The surface this antibody covered, on an alpha/beta hydrolase family protein from Vibrio, was a mixed one. Short helices and loops presented charged side chains and exposed backbone, and beside them lay a fairly hydrophobic patch of strands. Every structure and binding outcome here came from computational prediction, not measurement.

The target sequence: MHGINATALDFASLIEKVDQSKYQIWVFNYPSGLSLSLNSKGLNNLLHTVVTEYKVQQLHVVAHSMGGLIVTNSIRQCQIGQLCNFVSSITTISSPFGGVASAKQGVEYSPIVMPAWVDLNPDGKFIAELFGSKTKNHTPHFLAFGYNSGELFNTNSNDGVIDLSSQLSRPAQLNADQILGYDENHLSILDNDDLFEDLSEFWLRSEQE

The starting antibody Fv: VH: QVQLVQSGAEVKKPGESVKVSCKASGYPFIGYAMHWVRQAPGQGLEWMGWILPGTGITQYNEKFKGRVTITADKSTSTAYMELSSLRSEDTAVYYCARLLYYDDYWGQGTTVTVSS VL: DIQMTQSPSSLSASVGDRVTITCKASQNIYSYLAWYQQKPGKAPKLLISSASSLMSGVPSRFSGSGSGTDFTLTISSLQPEDFATYFCQQDLVWPLTFGQGTKVEIK

Predicted starting complex, target first:
Amino acid sequence: MHGINATALDFASLIEKVDQSKYQIWVFNYPSGLSLSLNSKGLNNLLHTVVTEYKVQQLHVVAHSMGGLIVTNSIRQCQIGQLCNFVSSITTISSPFGGVASAKQGVEYSPIVMPAWVDLNPDGKFIAELFGSKTKNHTPHFLAFGYNSGELFNTNSNDGVIDLSSQLSRPAQLNADQILGYDENHLSILDNDDLFEDLSEFWLRSEQE
Amino acid sequence: QVQLVQSGAEVKKPGESVKVSCKASGYPFIGYAMHWVRQAPGQGLEWMGWILPGTGITQYNEKFKGRVTITADKSTSTAYMELSSLRSEDTAVYYCARLLYYDDYWGQGTTVTVSS
Amino acid sequence: DIQMTQSPSSLSASVGDRVTITCKASQNIYSYLAWYQQKPGKAPKLLISSASSLMSGVPSRFSGSGSGTDFTLTISSLQPEDFATYFCQQDLVWPLTFGQGTKVEIK
């Protein structure tokens, strides 16, 4: 029995499609205003507790948007100590691995700065070090990204859509074992049937290793 | 096992175009970026761009902007790089490559010679 | 674009020597640096990623160190098969950029 972790409440469609005779589903909710590093530590502590108390042998993690950064950093941290060998795969969906440009402007010009805005800065330390300090222990990573080939948005594309340059940053592409794109917006990608089929295949492949 | 097999050497005149192929086998072709890198004689390596074959999405080095086109044919697991308006300084060995943090695979290289 | 500068451009050494090659980035690239080996007439081959992570099948006499802007490749005891050209490459941003190379020759 394998655990599935979701970091966003928009996973209802994916949850409905999962074969729950084979997988148990776990949902992780986090305070979105806190620093991504603090949320990553919280995730590691929770995963350690859950795995040791429920004796989970294999875990697949699925994360959307900012959740993908939290999971990526969490796994990076625990791999240093070899504390997440039970994590069989990570899938990140439409995650801003290159940061979010508006977060940089928020930090520079806002009188009140949320800790998450500092971490989302494209030029900041969190984004820059997200895939750093590699070890020989690699967790299989499916990078799923959204694009819109059929519509012409204005050039600032700032209405909640994450730029391809952020989703497909150089370090993210180097880390990923599978990179697949879907003609979907930031939210509709979670409802895509092909994404679920690709995800299911990736899980089976990652379990056999 | 992963193999990247490129098309043969080409001799071209200035102003012509060249299209180099790279046939991949031994891995899921559509799930990885294919990079193109060139090396002029006695010189270092120069990244030209990449393609994600599943979507056709590309990114190019701006040095080659307007002259390079990278494409892929999913049905044959083959990537292509076309360089137009050739100049003598485009004489180089052209490589396709799959580049990851933990492993790299390179084609054997394709020599393109541009001379009058 | 991030400029990558290697030093020296060439060196002569004997089997058994310790060889050190340096690479400097024009801006902070953290640990996002790769080292490649290239033998004449062959494609490059990845030796080290993330500044210090040795690839599978690469002999332990190869090591990498550094972070920020200054990086070093070291061959602790040079072997006959190590005579080649070595390149550094930054992995942080597009476009990928390489150092000019360091040719290691037999003395």

Numbering runs sequentially along each chain, without an antibody scheme. We'll label the antibody's residues heavy-chain or light-chain, so unlabelled ones belong to the target.

## Trial 1: light-chain D91V

The light-chain D91V variant was built from the starting design, our first running best. It was predicted to be a far weaker binder. The aspartate, in CDR-L3, had formed a salt bridge with R170 and rested against L174. Valine cannot pair with a charge, which probably explains why no reliable complex emerged.

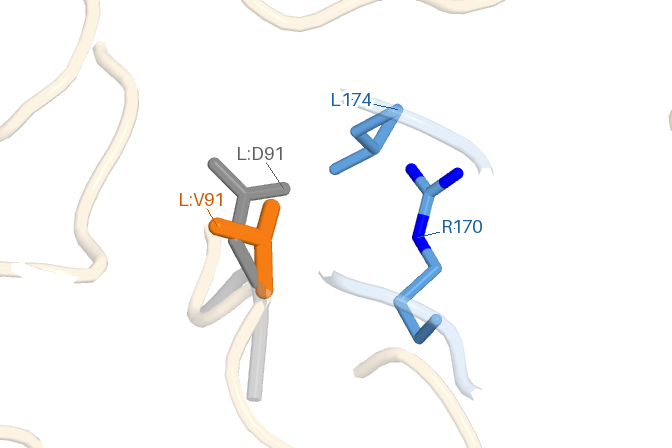
Light-chain D91V near R170 and L174, with the old side chain gray, the new one orange and target residues blue. Each close-up shows one of several predicted models, with close polar atoms joined by dashes; a bond that most other predictions lack is treated as absent in the text.

## Trial 2: heavy-chain L52V

What heavy-chain L52V did, basically, was reduce predicted binding. From CDR-H2, leucine had reached F145, L168 and I179. Valine kept only F145, apparently too short to span this hydrophobic patch.

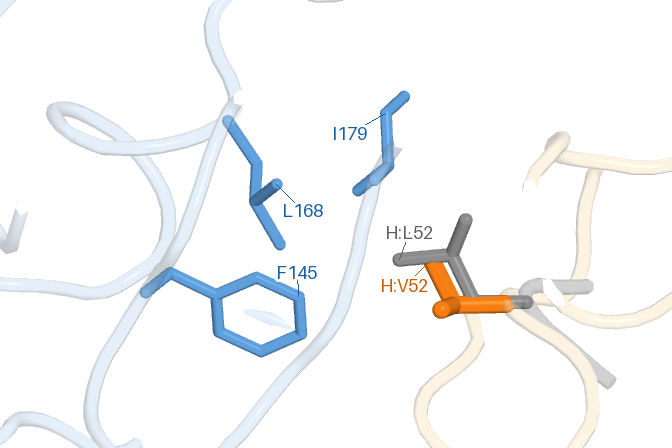
Heavy-chain L52V beside F145, L168 and I179.

## Trial 3: light-chain Y32F

With light-chain Y32F engineered in, the target was expected to find the antibody a looser partner. This CDR-L1 tyrosine had hydrogen-bonded to the backbone of A128, F131 and G132, lying against those residues and P171. Phenylalanine still touched F131 and P171 but made no hydrogen bonds, suggesting that the hydroxyl anchored the ring.

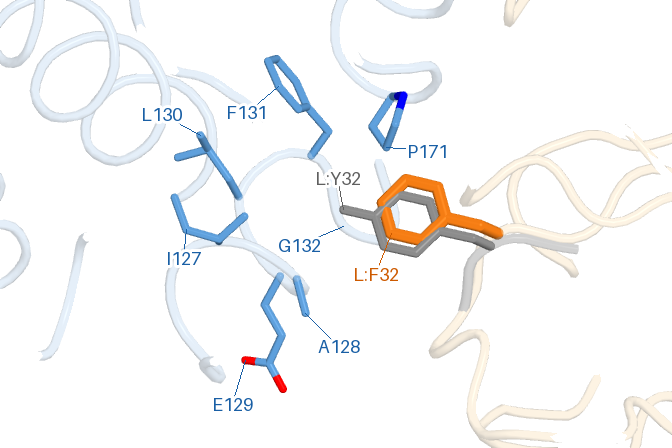
Light-chain Y32F with A128, F131, G132 and P171.

## Trial 4: light-chain L96K

The light-chain L96K variant came out as a much weaker binder in the prediction. The CDR-L3 leucine had leaned on R170, whereas the lysine version could not be placed with any certainty. A positive charge beside that arginine was plausibly repelled.

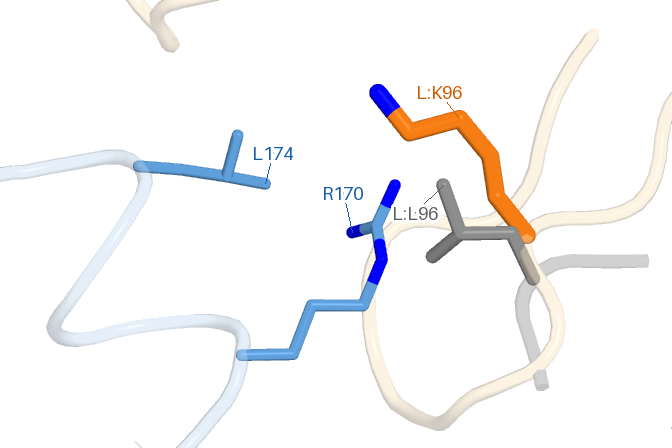
Light-chain L96K near R170 and L174.

## Trial 5: heavy-chain L99A

What heavy-chain L99A did was cut predicted binding sharply. This CDR-H3 leucine had only grazed R170 and L174, yet with alanine the binding arrangement became uncertain. Such light contacts don't explain the loss; perhaps the leucine supported the loop's shape.

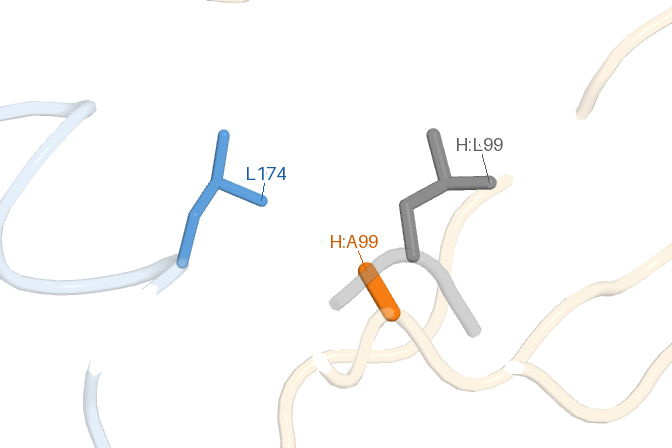
Heavy-chain L99A beside L174.

## Trial 6: light-chain D91Q

Given light-chain D91Q, the target was predicted to have a far looser partner. Glutamine can hydrogen-bond, but it is longer than aspartate and cannot replace the salt bridge to R170. As with valine, no dependable complex formed, so polarity alone seemed insufficient.

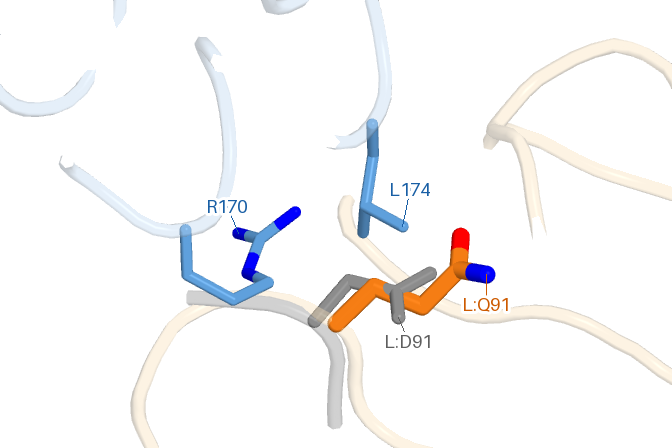
Light-chain D91Q near R170 and L174.

## Trial 7: heavy-chain Y102D, light-chain L54N and L92S

A variant combining heavy-chain Y102D with light-chain L54N and L92S was modelled as the weaker binder. The CDR-H3 tyrosine had hydrogen-bonded to K134 and the T135 backbone and lain against K134 and H138; aspartate held nothing steadily. Light-chain position 54 still just brushed K136, while light-chain position 92 brushed R170 and P171 but no longer A128.

Elsewhere, heavy-chain Q59 met T155 and light-chain Y32 stopped resting on A128. The lost tyrosine contacts were the most visible change, but we cannot blame any one substitution.

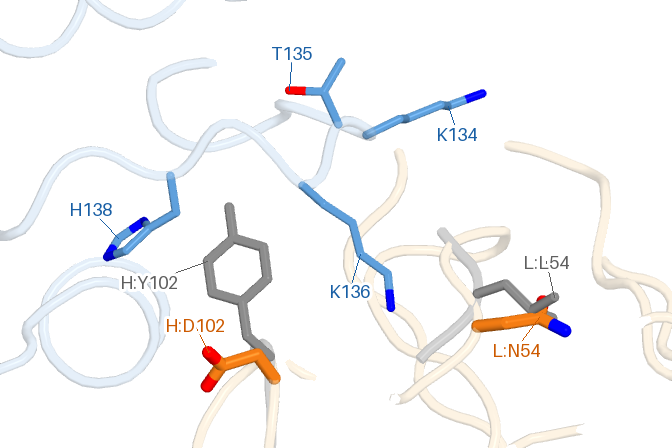
Heavy-chain Y102D and light-chain L54N with K134, T135, K136 and H138.

## Trial 8: heavy-chain L100F and Y101W, light-chain D91E

Together, heavy-chain L100F and Y101W and light-chain D91E greatly reduced predicted binding. In CDR-H3, the leucine had skimmed Q173, L174 and A176, and the tyrosine had touched K134, L174 and N175, with a backbone hydrogen bond to L174. Glutamate preserved the charge that had paired with R170, but every replacement was larger. Crowding may explain why no trustworthy complex emerged, though the effects could not be separated.

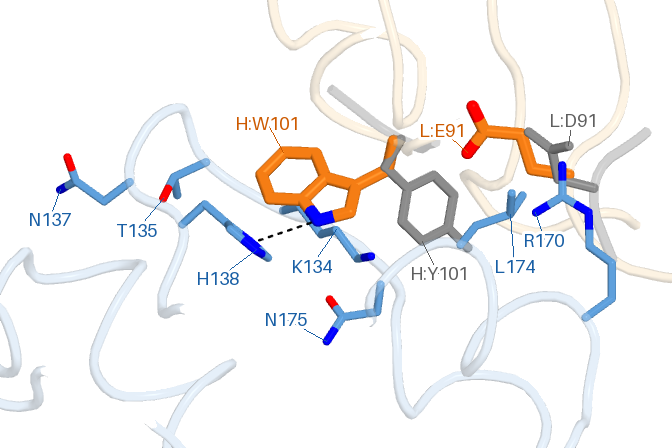
Heavy-chain Y101W and light-chain D91E around K134, R170, L174 and N175.

## Trial 9: light-chain Y32R

Engineering in light-chain Y32R gave the target a looser predicted partner, with no clear binding arrangement. Arginine can donate hydrogen bonds, but lacks the ring that had lain against F131 and P171. Taken with the phenylalanine result, this suggested that both ring and hydroxyl mattered.

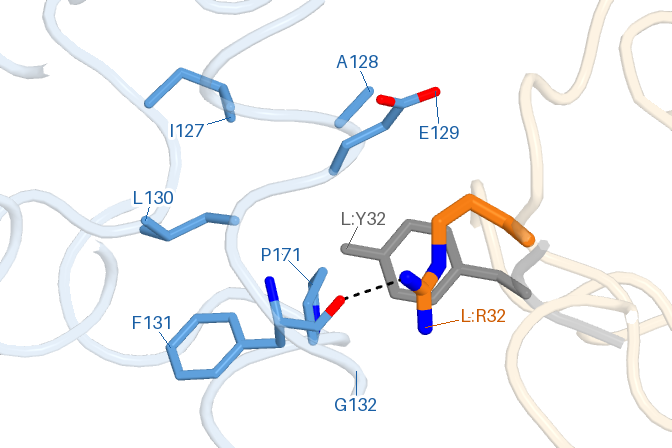
Light-chain Y32R with A128, F131, G132 and P171.

## Trial 10: heavy-chain L52S

The heavy-chain L52S variant was computed to be a far weaker binder, and its placement was unreliable. Small, polar serine offered little to F145, L168 and I179, where leucine had nestled. The decline from leucine through valine to serine fitted a need for hydrophobic reach.

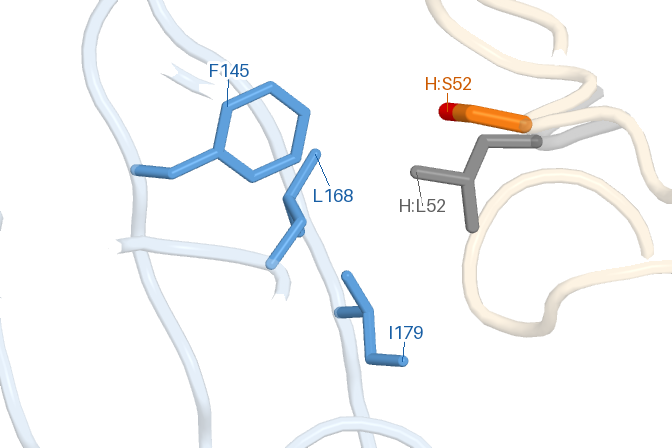
Heavy-chain L52S beside F145, L168 and I179.

## Trial 11: heavy-chain G31M

What heavy-chain G31M did, basically, was boost predicted binding. The CDR-H1 glycine had made a backbone-to-backbone hydrogen bond with I179. Methionine kept it and laid a side chain against Q178, probably helping by covering more of that strand. This variant became the running best.

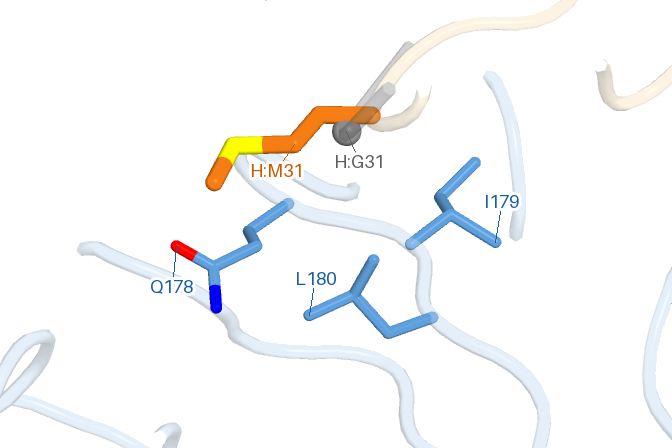
Heavy-chain G31M along Q178, I179 and L180.

## Trial 12: light-chain W94S

With light-chain W94S, the target was expected to find an essentially unchanged partner. The CDR-L3 tryptophan had covered S169, R170 and Q173, while serine made no lasting contact. Light-chain D91 also lost its packing against R170, and heavy-chain Y102 gained some against D177. Evidently a large contact need not be an essential one. The running best kept its tryptophan.

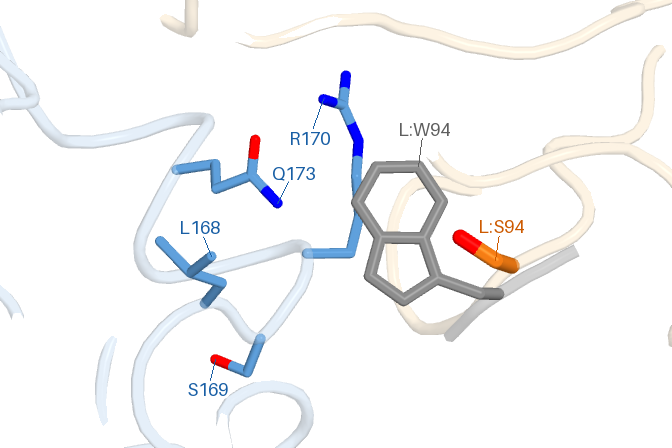
Light-chain W94S beside S169, R170 and Q173.

## Trial 13: heavy-chain Y101A

The heavy-chain Y101A variant, built from the running best, was predicted to be the stronger binder. Tyrosine had been resting on K134 and L174. Alanine gave up K134, stayed against L174 and restored the backbone hydrogen bond to it seen in the starting design. Light-chain Y32 also settled back against G132. Removing bulk may have let the loop sit better, and the substitution was carried forward.

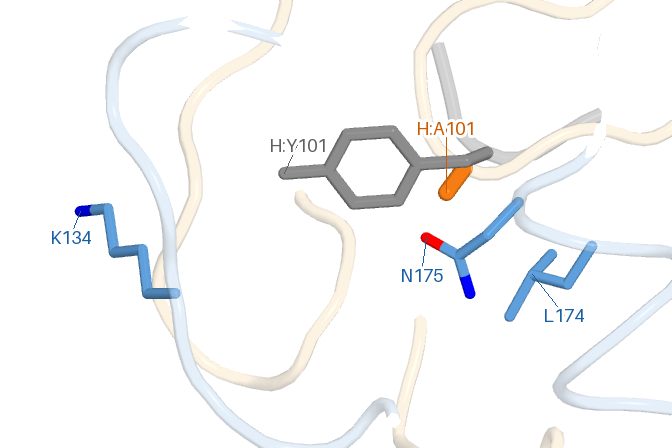
Heavy-chain Y101A with K134, L174 and N175.

## Trial 14: heavy-chain M31H, G54Q and L100R

What heavy-chain M31H, G54Q and L100R did together was strengthen predicted binding. Histidine kept methionine's contacts with Q178 and I179, adding a hydrogen bond to Q178 and packing against L180. In CDR-H2, where glycine had made no stable contact, glutamine reached L180 and G181 and hydrogen-bonded to the G181 backbone. Arginine exchanged leucine's glancing contacts for a salt bridge with D177 and a hydrogen bond to the A176 backbone.

Nearby, heavy-chain I57 gained L152, heavy-chain I30 lost L180, and heavy-chain Y102 moved its hydrogen bonds from A176 and D177 to H138 and N175. Better polar pairing along the strand and its preceding loop plausibly helped, but the credit belonged to the whole set, which entered the running best.

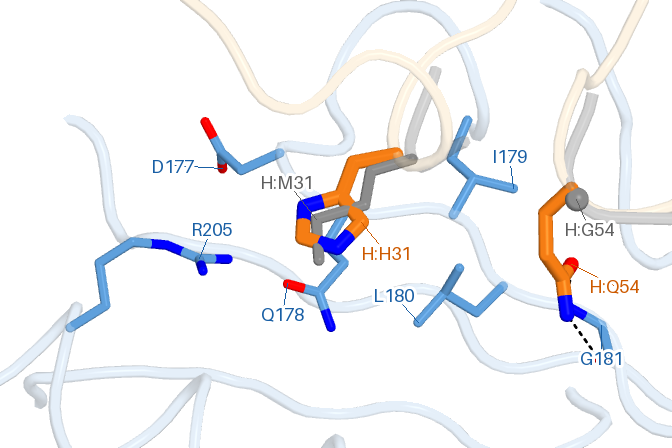
Heavy-chain M31H and G54Q along D177, Q178, I179, L180 and G181.

## Trial 15: light-chain S31N

Offered light-chain S31N, the target was predicted to find the antibody about as tight a partner as before. The CDR-L1 serine had scarcely reached G132, and asparagine hydrogen-bonded to its backbone. That bond may merely have replaced one with water. The substitution was not kept.

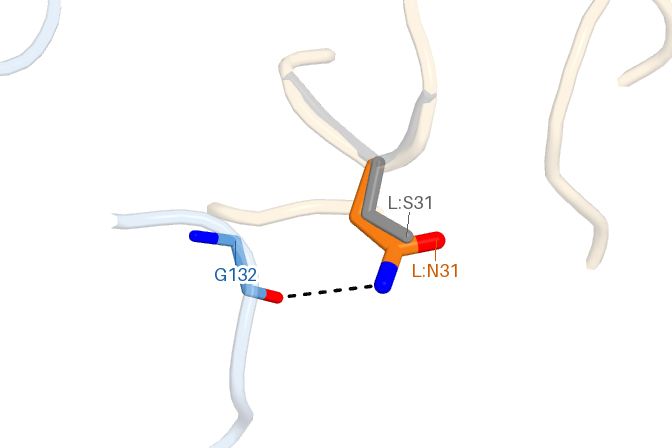
Light-chain S31N beside G132.

## Trial 16: heavy-chain Y102F

The heavy-chain Y102F variant was modelled as neither appreciably stronger nor weaker. Phenylalanine still lay against H138 and N175 but lost tyrosine's hydrogen bonds to them, so this hydroxyl appeared dispensable. The running best kept its tyrosine.

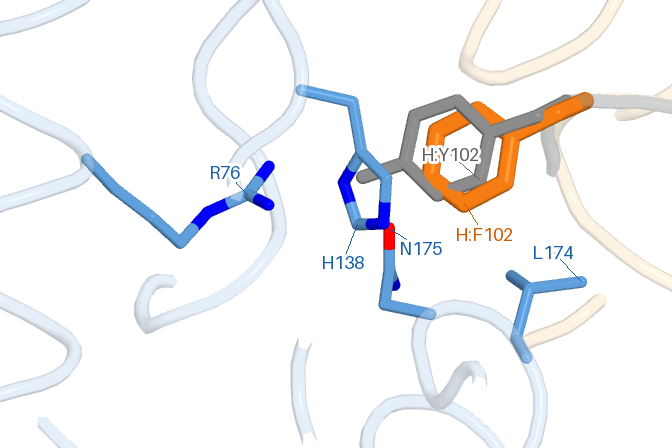
Heavy-chain Y102F beside H138 and N175.

## What the predictions favored

The best design overall came from trial 14. It differed from the start by heavy-chain G31H, G54Q, L100R and Y101A, and was predicted to bind far better, with a confidently modelled interface.

Its sequence: VH: QVQLVQSGAEVKKPGESVKVSCKASGYPFIHYAMHWVRQAPGQGLEWMGWILPQTGITQYNEKFKGRVTITADKSTSTAYMELSSLRSEDTAVYYCARLRAYDDYWGQGTTVTVSS VL: DIQMTQSPSSLSASVGDRVTITCKASQNIYSYLAWYQQKPGKAPKLLISSASSLMSGVPSRFSGSGSGTDFTLTISSLQPEDFATYFCQQDLVWPLTFGQGTKVEIK

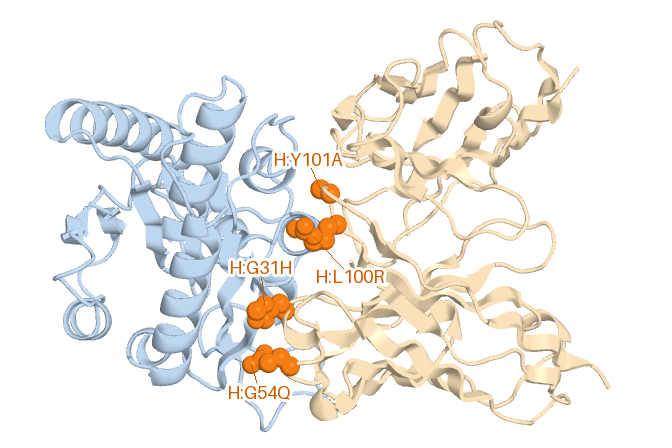
The final complex, with the target pale blue, the binder pale orange and side chains that differ from the start as orange spheres.

So what did this target want? Around R170, the predictions favored aspartate at light-chain 91 and leucines at light-chain 96 and heavy-chain 99. They favored tyrosine at light-chain 32, with both ring and hydroxyl, and a hydrophobe with leucine's reach at heavy-chain 52. Near L174, small alanine did better than tyrosine at heavy-chain 101. Along A176 to G181, they rewarded a side chain at heavy-chain 31 and, as a set, histidine there with heavy-chain Q54 and R100. Light-chain 31 and 94 tolerated change, and either tyrosine or phenylalanine served at heavy-chain 102.

The changes to avoid, by these predictions, were neutralizing the partner of R170, putting lysine beside that arginine, shrinking heavy-chain L52 or L99, and replacing light-chain Y32.